Researcher: The target is the bacterial UPF0735 ACT domain-containing protein BWY81_01185.

Target sequence: MLKDYLIVEKSALPDYFLKVVEARRLLESGAVQQVSNVCEQVGISRSTYYKYKDKVIEPSKLPVGRKAVLLLMLNHESGVLSKVLNRLSGFGVNILTITQSLPIHDRASVTISMDISELNDSLEALLTSLEEAPGVEMLKLVAVE

Starting antibody Fv: VH: EVQLQQSGAELVKPGASVKLSCTASGFTFTSYVIHWVKQRPEQGLEWIGRINPRTGRTKYDPKFQGKATITADTSSNSAYLQLSSLTSEDTAVYYCSRPYGGPYFYYWGQGTLVTVSA VL: DIQMTQSPSSLSASLGGKVTITCKASQDIDELVAWYQHKPGKGPRLLIHYASTLAPGIPSRFSGSGSGRDYSFSISNLEPEDIATYYCLQFLRGFTFGGGTKLEIK

Here is the predicted structure of the unmutated complex.
């Protein structure tokens, strides 16, 4: 999910990236309502702001939060959901909700919401392990908060 | 190359404290938890706990609650294990470890011998 | 807590032979078990994970099997470098090592 990104300390970045982040914060909070005004205030051009506004991401906005929602398509084999839950347990995940839809064509969709704040490895490692579990036909990370 | 470089051997007196370090290189320190494992020749391996370096959140085996304190410093890419109120039971080799491909231990430091002696 | 009972505590075997080590969990751990090799002066080395899957770079003469509470680990075609202590590890809930098995080659 984050393979196109690097994590870089702020002191190593050109100042205009930091100003883009500041401008975005001011607009999101409502302290400044117009892009032209915020760009003038922080000292960047509007073109610089639009070029980078969706490319420089604050840590609080990364998908590695404390909650995640998974959508899985499981085949009809006995014990498939149980194996998924056990693998989540091994990674230190706390399951909050499980919702299973009505089965269609020998498949059932399952939505799992979970607290990942105590995760024992990266989220990527967790998702890969679940994708490799017997009977998991599809896995999608729906949300990370 | 992933490396976990641990601090050198310690000779300490009963009742004192010691702080061991584990410095990471070859990977993004904040992307992986760091575990600590105790090894005694007669008692084998025991998991102590772990830290998420990004959040500072820790988890401990109940046996080490109050004995061990795990911290991390993202500016130096280092995790630390502090052991308090040392006794002869704390004489051991202490390893740091990072997972790969699952929640279990894969990359290991070289170990730090702690000897508690009067 | 989940306990891991590993046996035997020590073994002697001949070069080229085969040994088997067992671990019994106090509850069903659904194959969430790993096997480690530990030699003095080095950190442990992962051999097997998820009961039967070889770790990267591990020769196929190492194998694992089992389900539920009962797990086995085997080394065939024993070589001198296999002299070590071997541990199982459950990772379903927290982490618990077995007591270890010291392997000697006569």
């Amino acid at each position: 999910m984050l393979k196109d990104y690097l994590i870089v300390e702020k002191s190593a970045l050109p100042d205009y990236f930091l100003k883009v982040v500041e401008a975005r914060r001011l607009l999101e909070s409502g302290a400044v309502q117009q892009v032209s005004n915020v760009c003038e205030q922080v000292g960047i051009s509007r073109s610089t702001y639009y070029k980078y506004k969706d490319k420089v991401i604050e840590p609080s906005k990364l998908p590695v939060g404390r909650k995640a929602v998974l959508l899985l398509m499981l085949n009809h084999e006995s014990g498939v959901l149980s194996k998924v839950l056990n693998r989540l347990s091994g990674f230190g995940v706390n399951i909050l909700t499980i919702t299973q839809s009505l089965p269609i064509h020998d498949r059932a969709s399952v939505t799992i919401s979970m607290d990942i704040s105590e995760l024992n490895d990266s989220l990527e490692a967790l998702l890969t392990s679940l994708e490799e579990a017997p009977g998991v036909e599809m896995l999608k990370l729906v949300a990370v908060e | 190359e992933v490396q976990l470089q641990q601090s050198g051997a310690e000779l300490v007196k009963p009742g004192a404290s010691v702080k061991l370090s584990c410095t990471a290189s070859g990977f993004t320190f904040t992307s992986y938890v760091i575990h600590w494992v105790k090894q005694r020749p007669e008692q084998g391996l025991e998991w102590i706990g772990r830290i998420n370096p990004r959040t500072g959140r820790t988890k401990y085996d109940p046996k080490f609650q109050g004995k061990a304190t795990i911290t991390a410093d993202t500016s130096s890419n280092s995790a630390y294990l502090q052991l308090s109120s040392l006794t002869s039971e704390d004489t051991a080799v202490y390893y740091c470890s990072r997972p790969y491909g699952g929640p279990y231990f894969y990359y290991w430091g070289q170990g730090t011998l702690v000897t508690v002696s009067a | 807590d989940i306990q891991m009972t590993q046996s035997p505590s020590s073994l002697s075997a001949s070069l080229g032979g085969k040994v088997t080590i067992t671990c019994k969990a106090s509850q069903d751990i659904d194959e969430l078990v790993a096997w480690y090799q530990h030699k003095p002066g080095k950190g442990p080395r992962l051999l097997i994970h998820y009961a039967s899957t070889l770790a990267p770079g591990i020769p196929s003469r190492f194998s694992g099997s089992g389900s539920g509470r009962d797990y086995s680990f085997s080394i065939s075609n024993l070589e001198p470098e296999d002299i070590a202590t071997y541990y199982c590890l459950q990772f379903l809930r927290g982490f618990t090592f077995g007591g270890g098995t010291k392997l000697e080659i006569k």

Modeller: Every structure and outcome here is computed, with each effect judged from a predicted interface rather than measured.

Researcher: Numbering runs sequentially along each chain, with H: for heavy, L: for light and no prefix for the target. What does H:Val33→Arg/H:Arg50→Ser/L:Leu32→Tyr/L:Leu92→Thr do? H:Val33 rests against Asn120, H:Arg50 salt-bridges Glu118, and both leucines touch Asn86.

Modeller: It is predicted to diminish binding sharply. No reliable pose emerges, so the cause is unclear, though serine cannot replace the salt bridge.

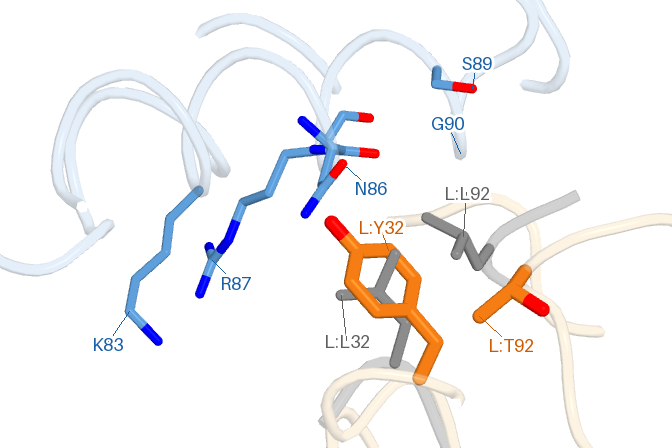
L:Leu32→Tyr/L:Leu92→Thr near Asn86 and Ser89, with old side chains gray, new ones orange and target residues blue. In every panel, a dashed line is a polar contact in that particular model; the text follows the consensus of the predictions, so the two can differ.

Researcher: And H:Phe27→His/H:Tyr104→Phe, where neither original residue has a steady target contact?

Modeller: Predicted affinity is essentially unchanged, probably because the replacements make no steady contact either. The baseline stays.

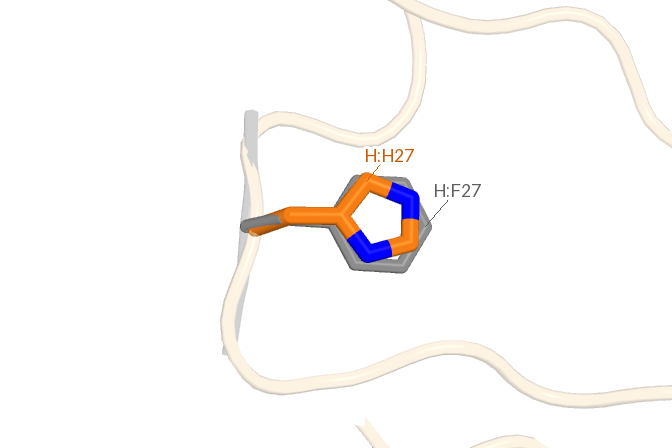
H:Phe27→His, with no target residue close enough to show.

Researcher: Next is H:Val33→Leu/L:Asp30→Asn/L:Phe91→Asp/L:Arg93→Asn. H:Val33 meets Asn120, while L:Asp30 salt-bridges Lys83 and hydrogen-bonds to Asn86. L:Phe91 grazes Gly90, and L:Arg93 has no regular partner.

Modeller: That is a large predicted loss, and the binder's placement becomes uncertain. Removing the charge facing Lys83 may contribute, but no edit is isolated.

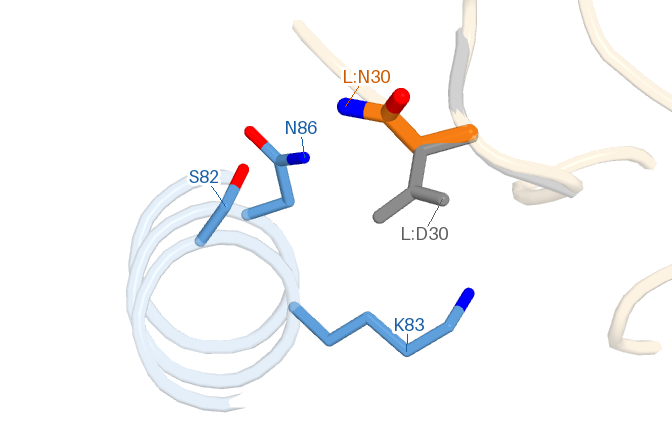
L:Asp30→Asn overlaid on the earlier pose, near Lys83 and Asn86.

Researcher: What about H:Arg50→Lys/L:Asp30→Glu/L:Leu32→Arg/L:Tyr50→Phe? The first two residues pair with Glu118 and Lys83. L:Leu32 touches Asn86, and L:Tyr50 lies against Arg87 and hydrogen-bonds to Ser129.

Modeller: This candidate is far less likely to bind, by the model, and has no dependable pose. One possibility is that Lys83 and Arg87 repel the added arginine.

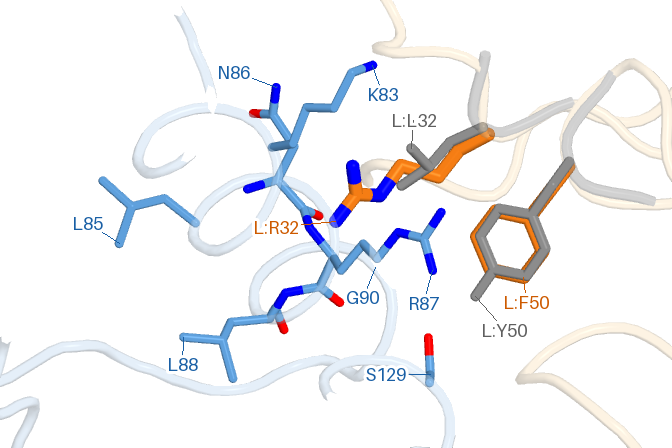
L:Leu32→Arg/L:Tyr50→Phe on the earlier pose, near Lys83, Asn86, Arg87 and Ser129.

Researcher: How does H:Gly102→Asn/L:Tyr50→Leu fare? The glycine brushes Phe91 and Asp121, and the tyrosine contacts Arg87 and Ser129.

Modeller: Predicted affinity decreases steeply, with no trustworthy arrangement to inspect. Leucine may be a poor substitute for a flat ring beside Arg87, or CDR-H3 may need glycine's flexibility.

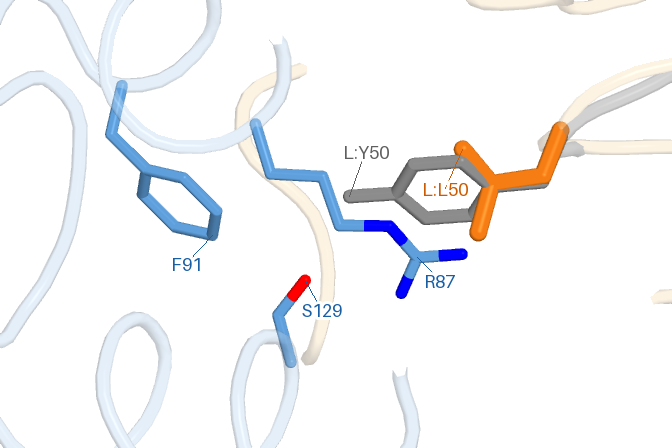
L:Tyr50→Leu on the earlier pose, beside Arg87, Phe91 and Ser129.

Researcher: And just H:Val33→Leu/L:Phe91→Asp, at the Asn120 contact and the edge of Gly90?

Modeller: This pair alone gives a large predicted loss and an unresolved pose. Leucine might crowd Asn120, or aspartate might bury an unpaired charge.

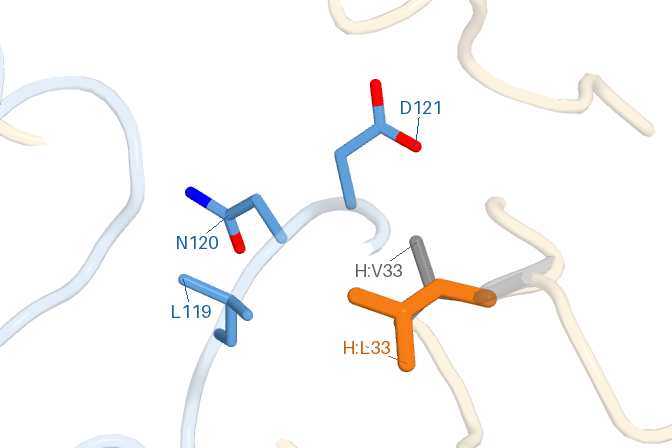
H:Val33→Leu on the earlier pose, beside Leu119, Asn120 and Asp121.

Researcher: Consider H:Phe27→His/H:Tyr32→His/H:Tyr104→Phe/L:Glu31→Asp. H:Tyr32 skims Asp121, L:Glu31 skims Lys83, and the others lack steady contacts.

Modeller: It is predicted to boost binding greatly, and all four edits enter the baseline. H:His32 hydrogen-bonds to Asp121, and L:Asp31 salt-bridges Arg87. In CDR-H2, H:Asn52 and H:Arg54 gain hydrogen bonds to the Ser117 backbone, and H:Asn52 also bonds to Glu118. Since the other two edits were neutral as a pair, H:His32, L:Asp31 or both probably drive the gain.

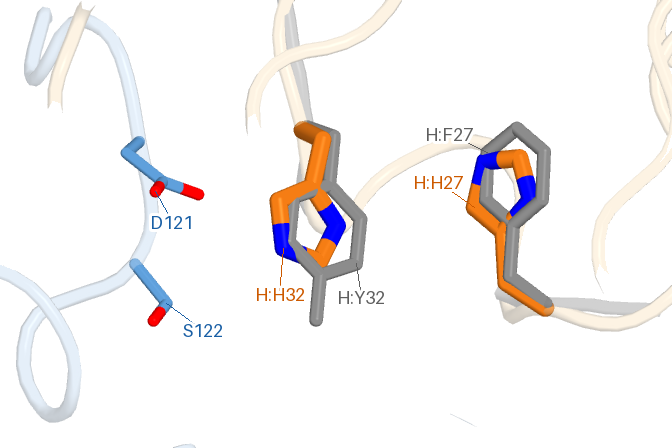
H:Tyr32→His/H:Phe27→His with Asp121 and Ser122, the old binder overlaid on the new pose.

Researcher: What follows from H:Pro99→Leu/H:Gly101→Thr/L:Asp31→Glu/L:Phe91→Trp? H:Pro99 touches Asp121, to which the H:Gly101 backbone hydrogen-bonds. L:Asp31 pairs with Arg87, and L:Phe91 grazes Gly90.

Modeller: Predicted affinity decreases substantially. Leucine reaches Asn120 and tryptophan settles against Gly90, but the Asp121 bond, the Arg87 bridge and the new CDR-H2 bonds disappear. Extra packing apparently cannot replace them, and glutamate may be too long to pair well with Arg87.

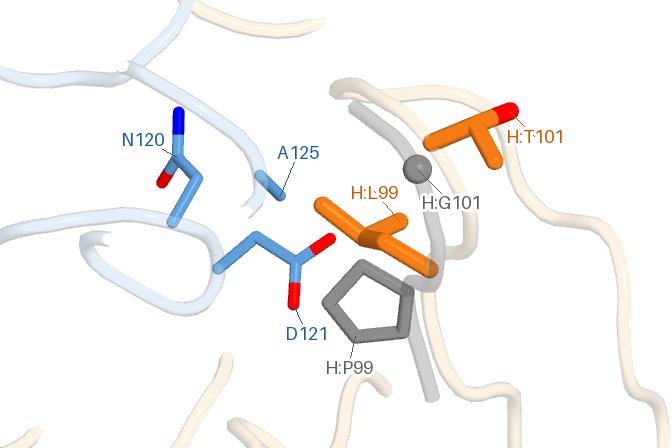
H:Pro99→Leu/H:Gly101→Thr near Asn120, Asp121 and Ala125.

Researcher: What of H:His32→Tyr/H:Pro103→Val? The histidine bonds to Asp121, and the proline covers Gly90, Phe91 and Asn120.

Modeller: It gives a predicted gain and becomes the baseline. Tyrosine has no steady contact and valine only brushes Asp121, but the pose shifts. H:Phe104 now covers the proline's former patch, and H:His35 hydrogen-bonds to the Asn120 backbone, although the H:Arg50 salt bridge and H:Asn52 bonds go. Removing the rigid proline may let CDR-H3 rearrange, but the edits are not separated.

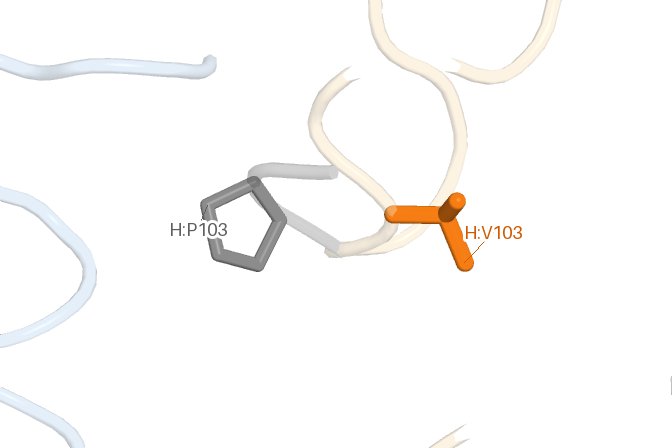
H:Pro103→Val, the old binder overlaid on the new pose, with no target residue near enough to draw.

Researcher: Then H:Phe104→Tyr/L:Leu92→Ser? The ring sits against Gly90, Phe91, Asn120 and Asp121. The leucine touches Asn86, and its backbone bonds to Ser89 and Gly90.

Modeller: The model rates it much less likely to bind and cannot place it reliably. The ring's site may not accommodate a hydroxyl, or serine may leave a gap at Asn86.

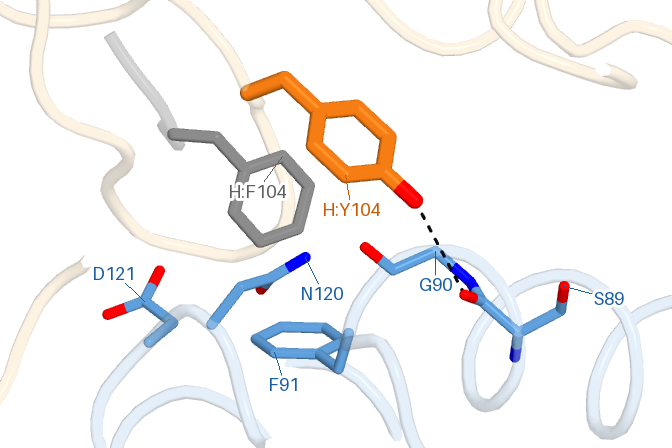
H:Phe104→Tyr among Gly90, Phe91, Asn120 and Asp121.

Researcher: Take H:Arg57→Lys/H:Val103→Gln/H:Phe104→Arg/L:Phe95→Leu. H:Arg57 touches Ser117 near the like-charged Arg66, H:Val103 brushes Asp121, and both phenylalanines meet Asn120.

Modeller: The predicted loss is large, and the pose moves. Lysine touches Glu118 and glutamine stays peripheral. H:Arg104 bonds to the Gly90 backbone but leaves Phe91, while L:Leu95 and H:His35 lose Asn120. This suggests that the aromatic rings help seat the binder.

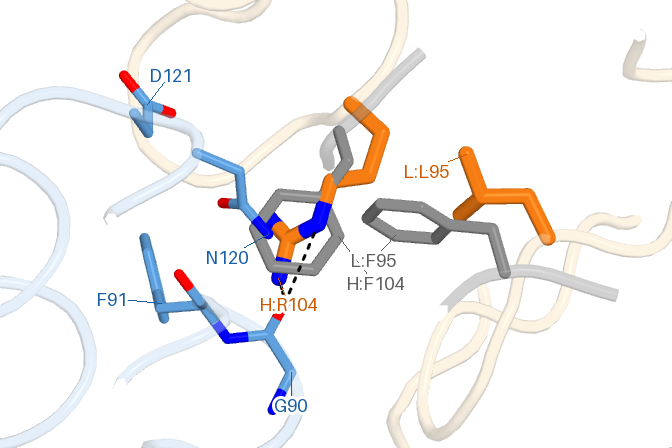
H:Phe104→Arg/L:Phe95→Leu around Gly90, Phe91 and Asn120.

Researcher: How about H:Arg50→Tyr/H:Arg54→Gln/H:Pro99→Leu/H:Gly102→Glu? H:Arg50 bonds to the Glu118 and Leu119 backbone, and H:Arg54 has no steady partner. H:Pro99 touches Asp121, to which the H:Gly102 backbone bonds.

Modeller: These edits are predicted to diminish binding severely. Tyrosine keeps the backbone bonds, glutamine reaches Pro63 and leucine adds Ala125. However, H:Glu102 loses the Asp121 bond and lies against Thr128 and Ser129, near Glu132. That lost bond and charge repulsion are plausible causes.

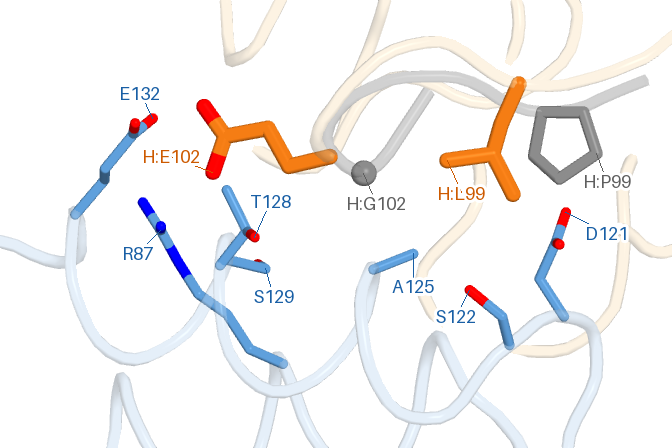
H:Gly102→Glu/H:Pro99→Leu near Asp121, Ala125, Thr128 and Glu132.

Researcher: And H:Arg50→Pro/H:Phe104→Leu, changing that same arginine and the ring between Phe91 and Asn120?

Modeller: Predicted affinity decreases sharply, despite a new bond from H:Arg57 to the Ser117 backbone. Proline cannot donate arginine's hydrogen bonds, and leucine retains only the Asp121 contact. Either could account for the result.

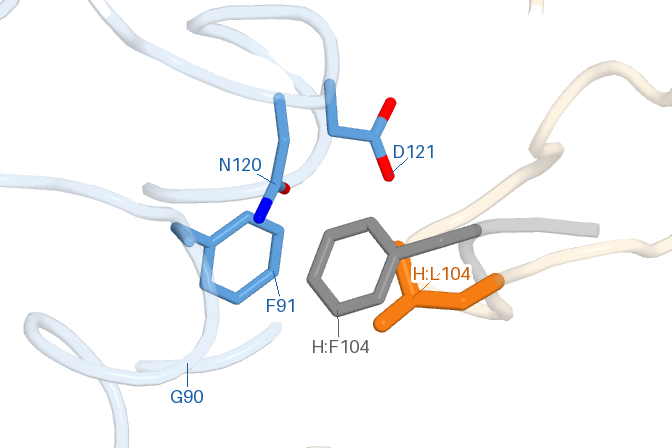
H:Phe104→Leu with Gly90, Phe91, Asn120 and Asp121.

Researcher: What does H:Tyr100→Pro/L:Val33→Leu do? The tyrosine skims Asp121, and the valine has no steady contact.

Modeller: It is less likely to bind, by the model. Neither position changes its contacts, and H:Arg54 even gains bonds to the Lys61 and Leu62 backbone, so contacts do not explain the loss.

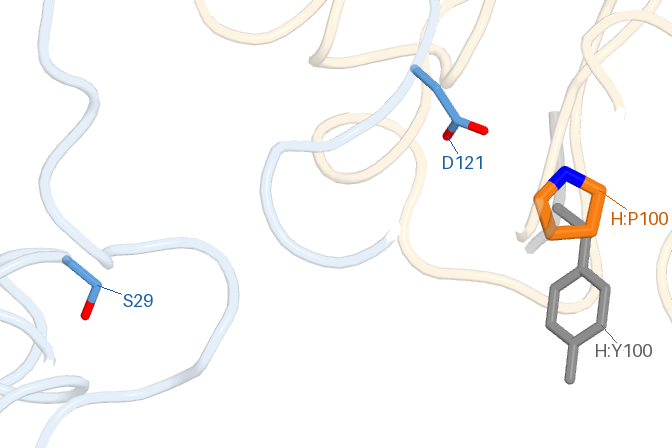
H:Tyr100→Pro with Ser29 and Asp121.

Researcher: And H:Gly101→Ala/L:Tyr50→Phe? The glycine grazes Asp121 and Ala125, while the tyrosine still contacts Arg87 and Ser129.

Modeller: Predicted binding holds about level, and the baseline stays. Alanine grazes the same residues. Phenylalanine keeps Arg87 but loses the Ser129 bond, suggesting that the hydroxyl is dispensable.

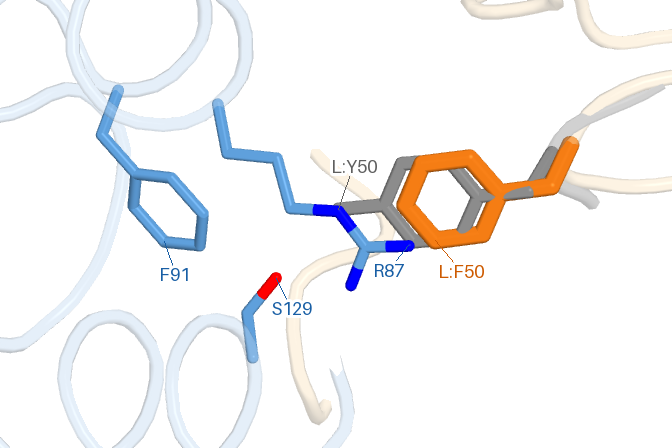
L:Tyr50→Phe beside Arg87, Phe91 and Ser129.

Researcher: What about H:Phe104→Ser/H:Tyr107→Arg? The phenylalanine spans Gly90, Phe91, Asn120 and Asp121, whereas the tyrosine has no regular partner.

Modeller: A large predicted loss results. Neither replacement engages the target, and H:His35 loses Asn120. H:Arg50 regains its Glu118 salt bridge but drops Leu119. Serine is probably too small to fill the ring's place.

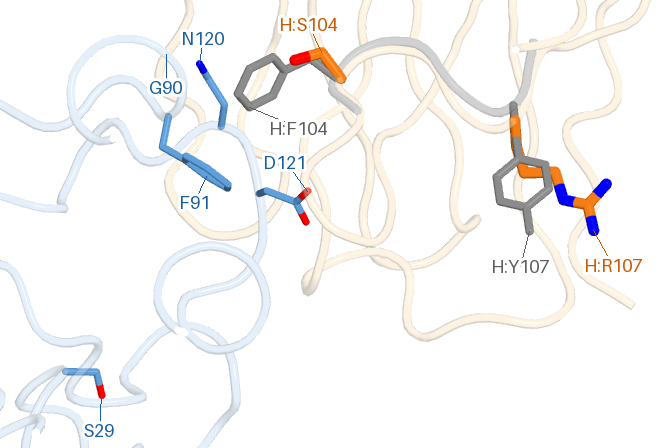
H:Phe104→Ser/H:Tyr107→Arg with Gly90, Phe91, Asn120 and Asp121.

Researcher: Which design is best overall?

Modeller: The one carrying H:Phe27→His/H:Pro103→Val/H:Tyr104→Phe/L:Glu31→Asp, a large predicted gain over the start with a confidently modelled interface.

Final design: VH: EVQLQQSGAELVKPGASVKLSCTASGHTFTSYVIHWVKQRPEQGLEWIGRINPRTGRTKYDPKFQGKATITADTSSNSAYLQLSSLTSEDTAVYYCSRPYGGVFFYYWGQGTLVTVSA VL: DIQMTQSPSSLSASLGGKVTITCKASQDIDDLVAWYQHKPGKGPRLLIHYASTLAPGIPSRFSGSGSGRDYSFSISNLEPEDIATYYCLQFLRGFTFGGGTKLEIK

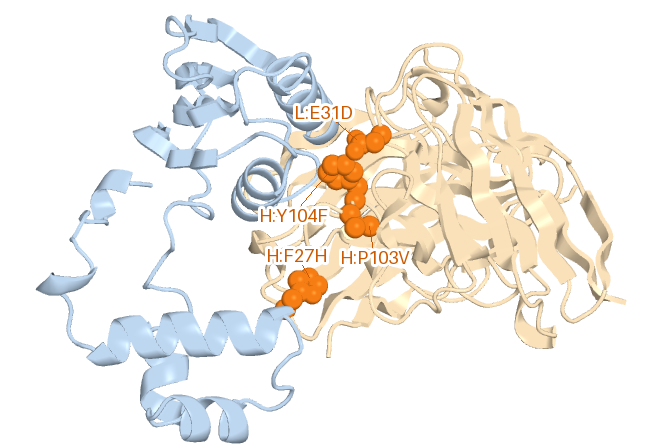
The final complex, with the target pale blue, the binder pale orange and side chains differing from the start as orange spheres.

Researcher: So what does this target want from a binder?

Modeller: The predictions favor phenylalanine at H:104, against Gly90, Phe91, Asn120 and Asp121, preceded by valine rather than proline. Along the target loop from Glu118 to Asp121, they favor hydrogen bonds from H:Arg50, H:His35 and the H:Gly102 backbone, with packing from compact H:Val33 and H:Pro99 and aromatic L:Phe95.

On the helix, they favor aspartates at L:30 and L:31 for the basic patch of Lys83 and Arg87, leucines at L:32 and L:92 against Asn86, and tyrosine or phenylalanine at L:50.

They disfavor replacing H:Phe104, enlarging H:Val33, H:Pro99 or H:Gly102, and putting an acidic side chain near Glu132. Every candidate combines edits, so these preferences for single positions remain inferences.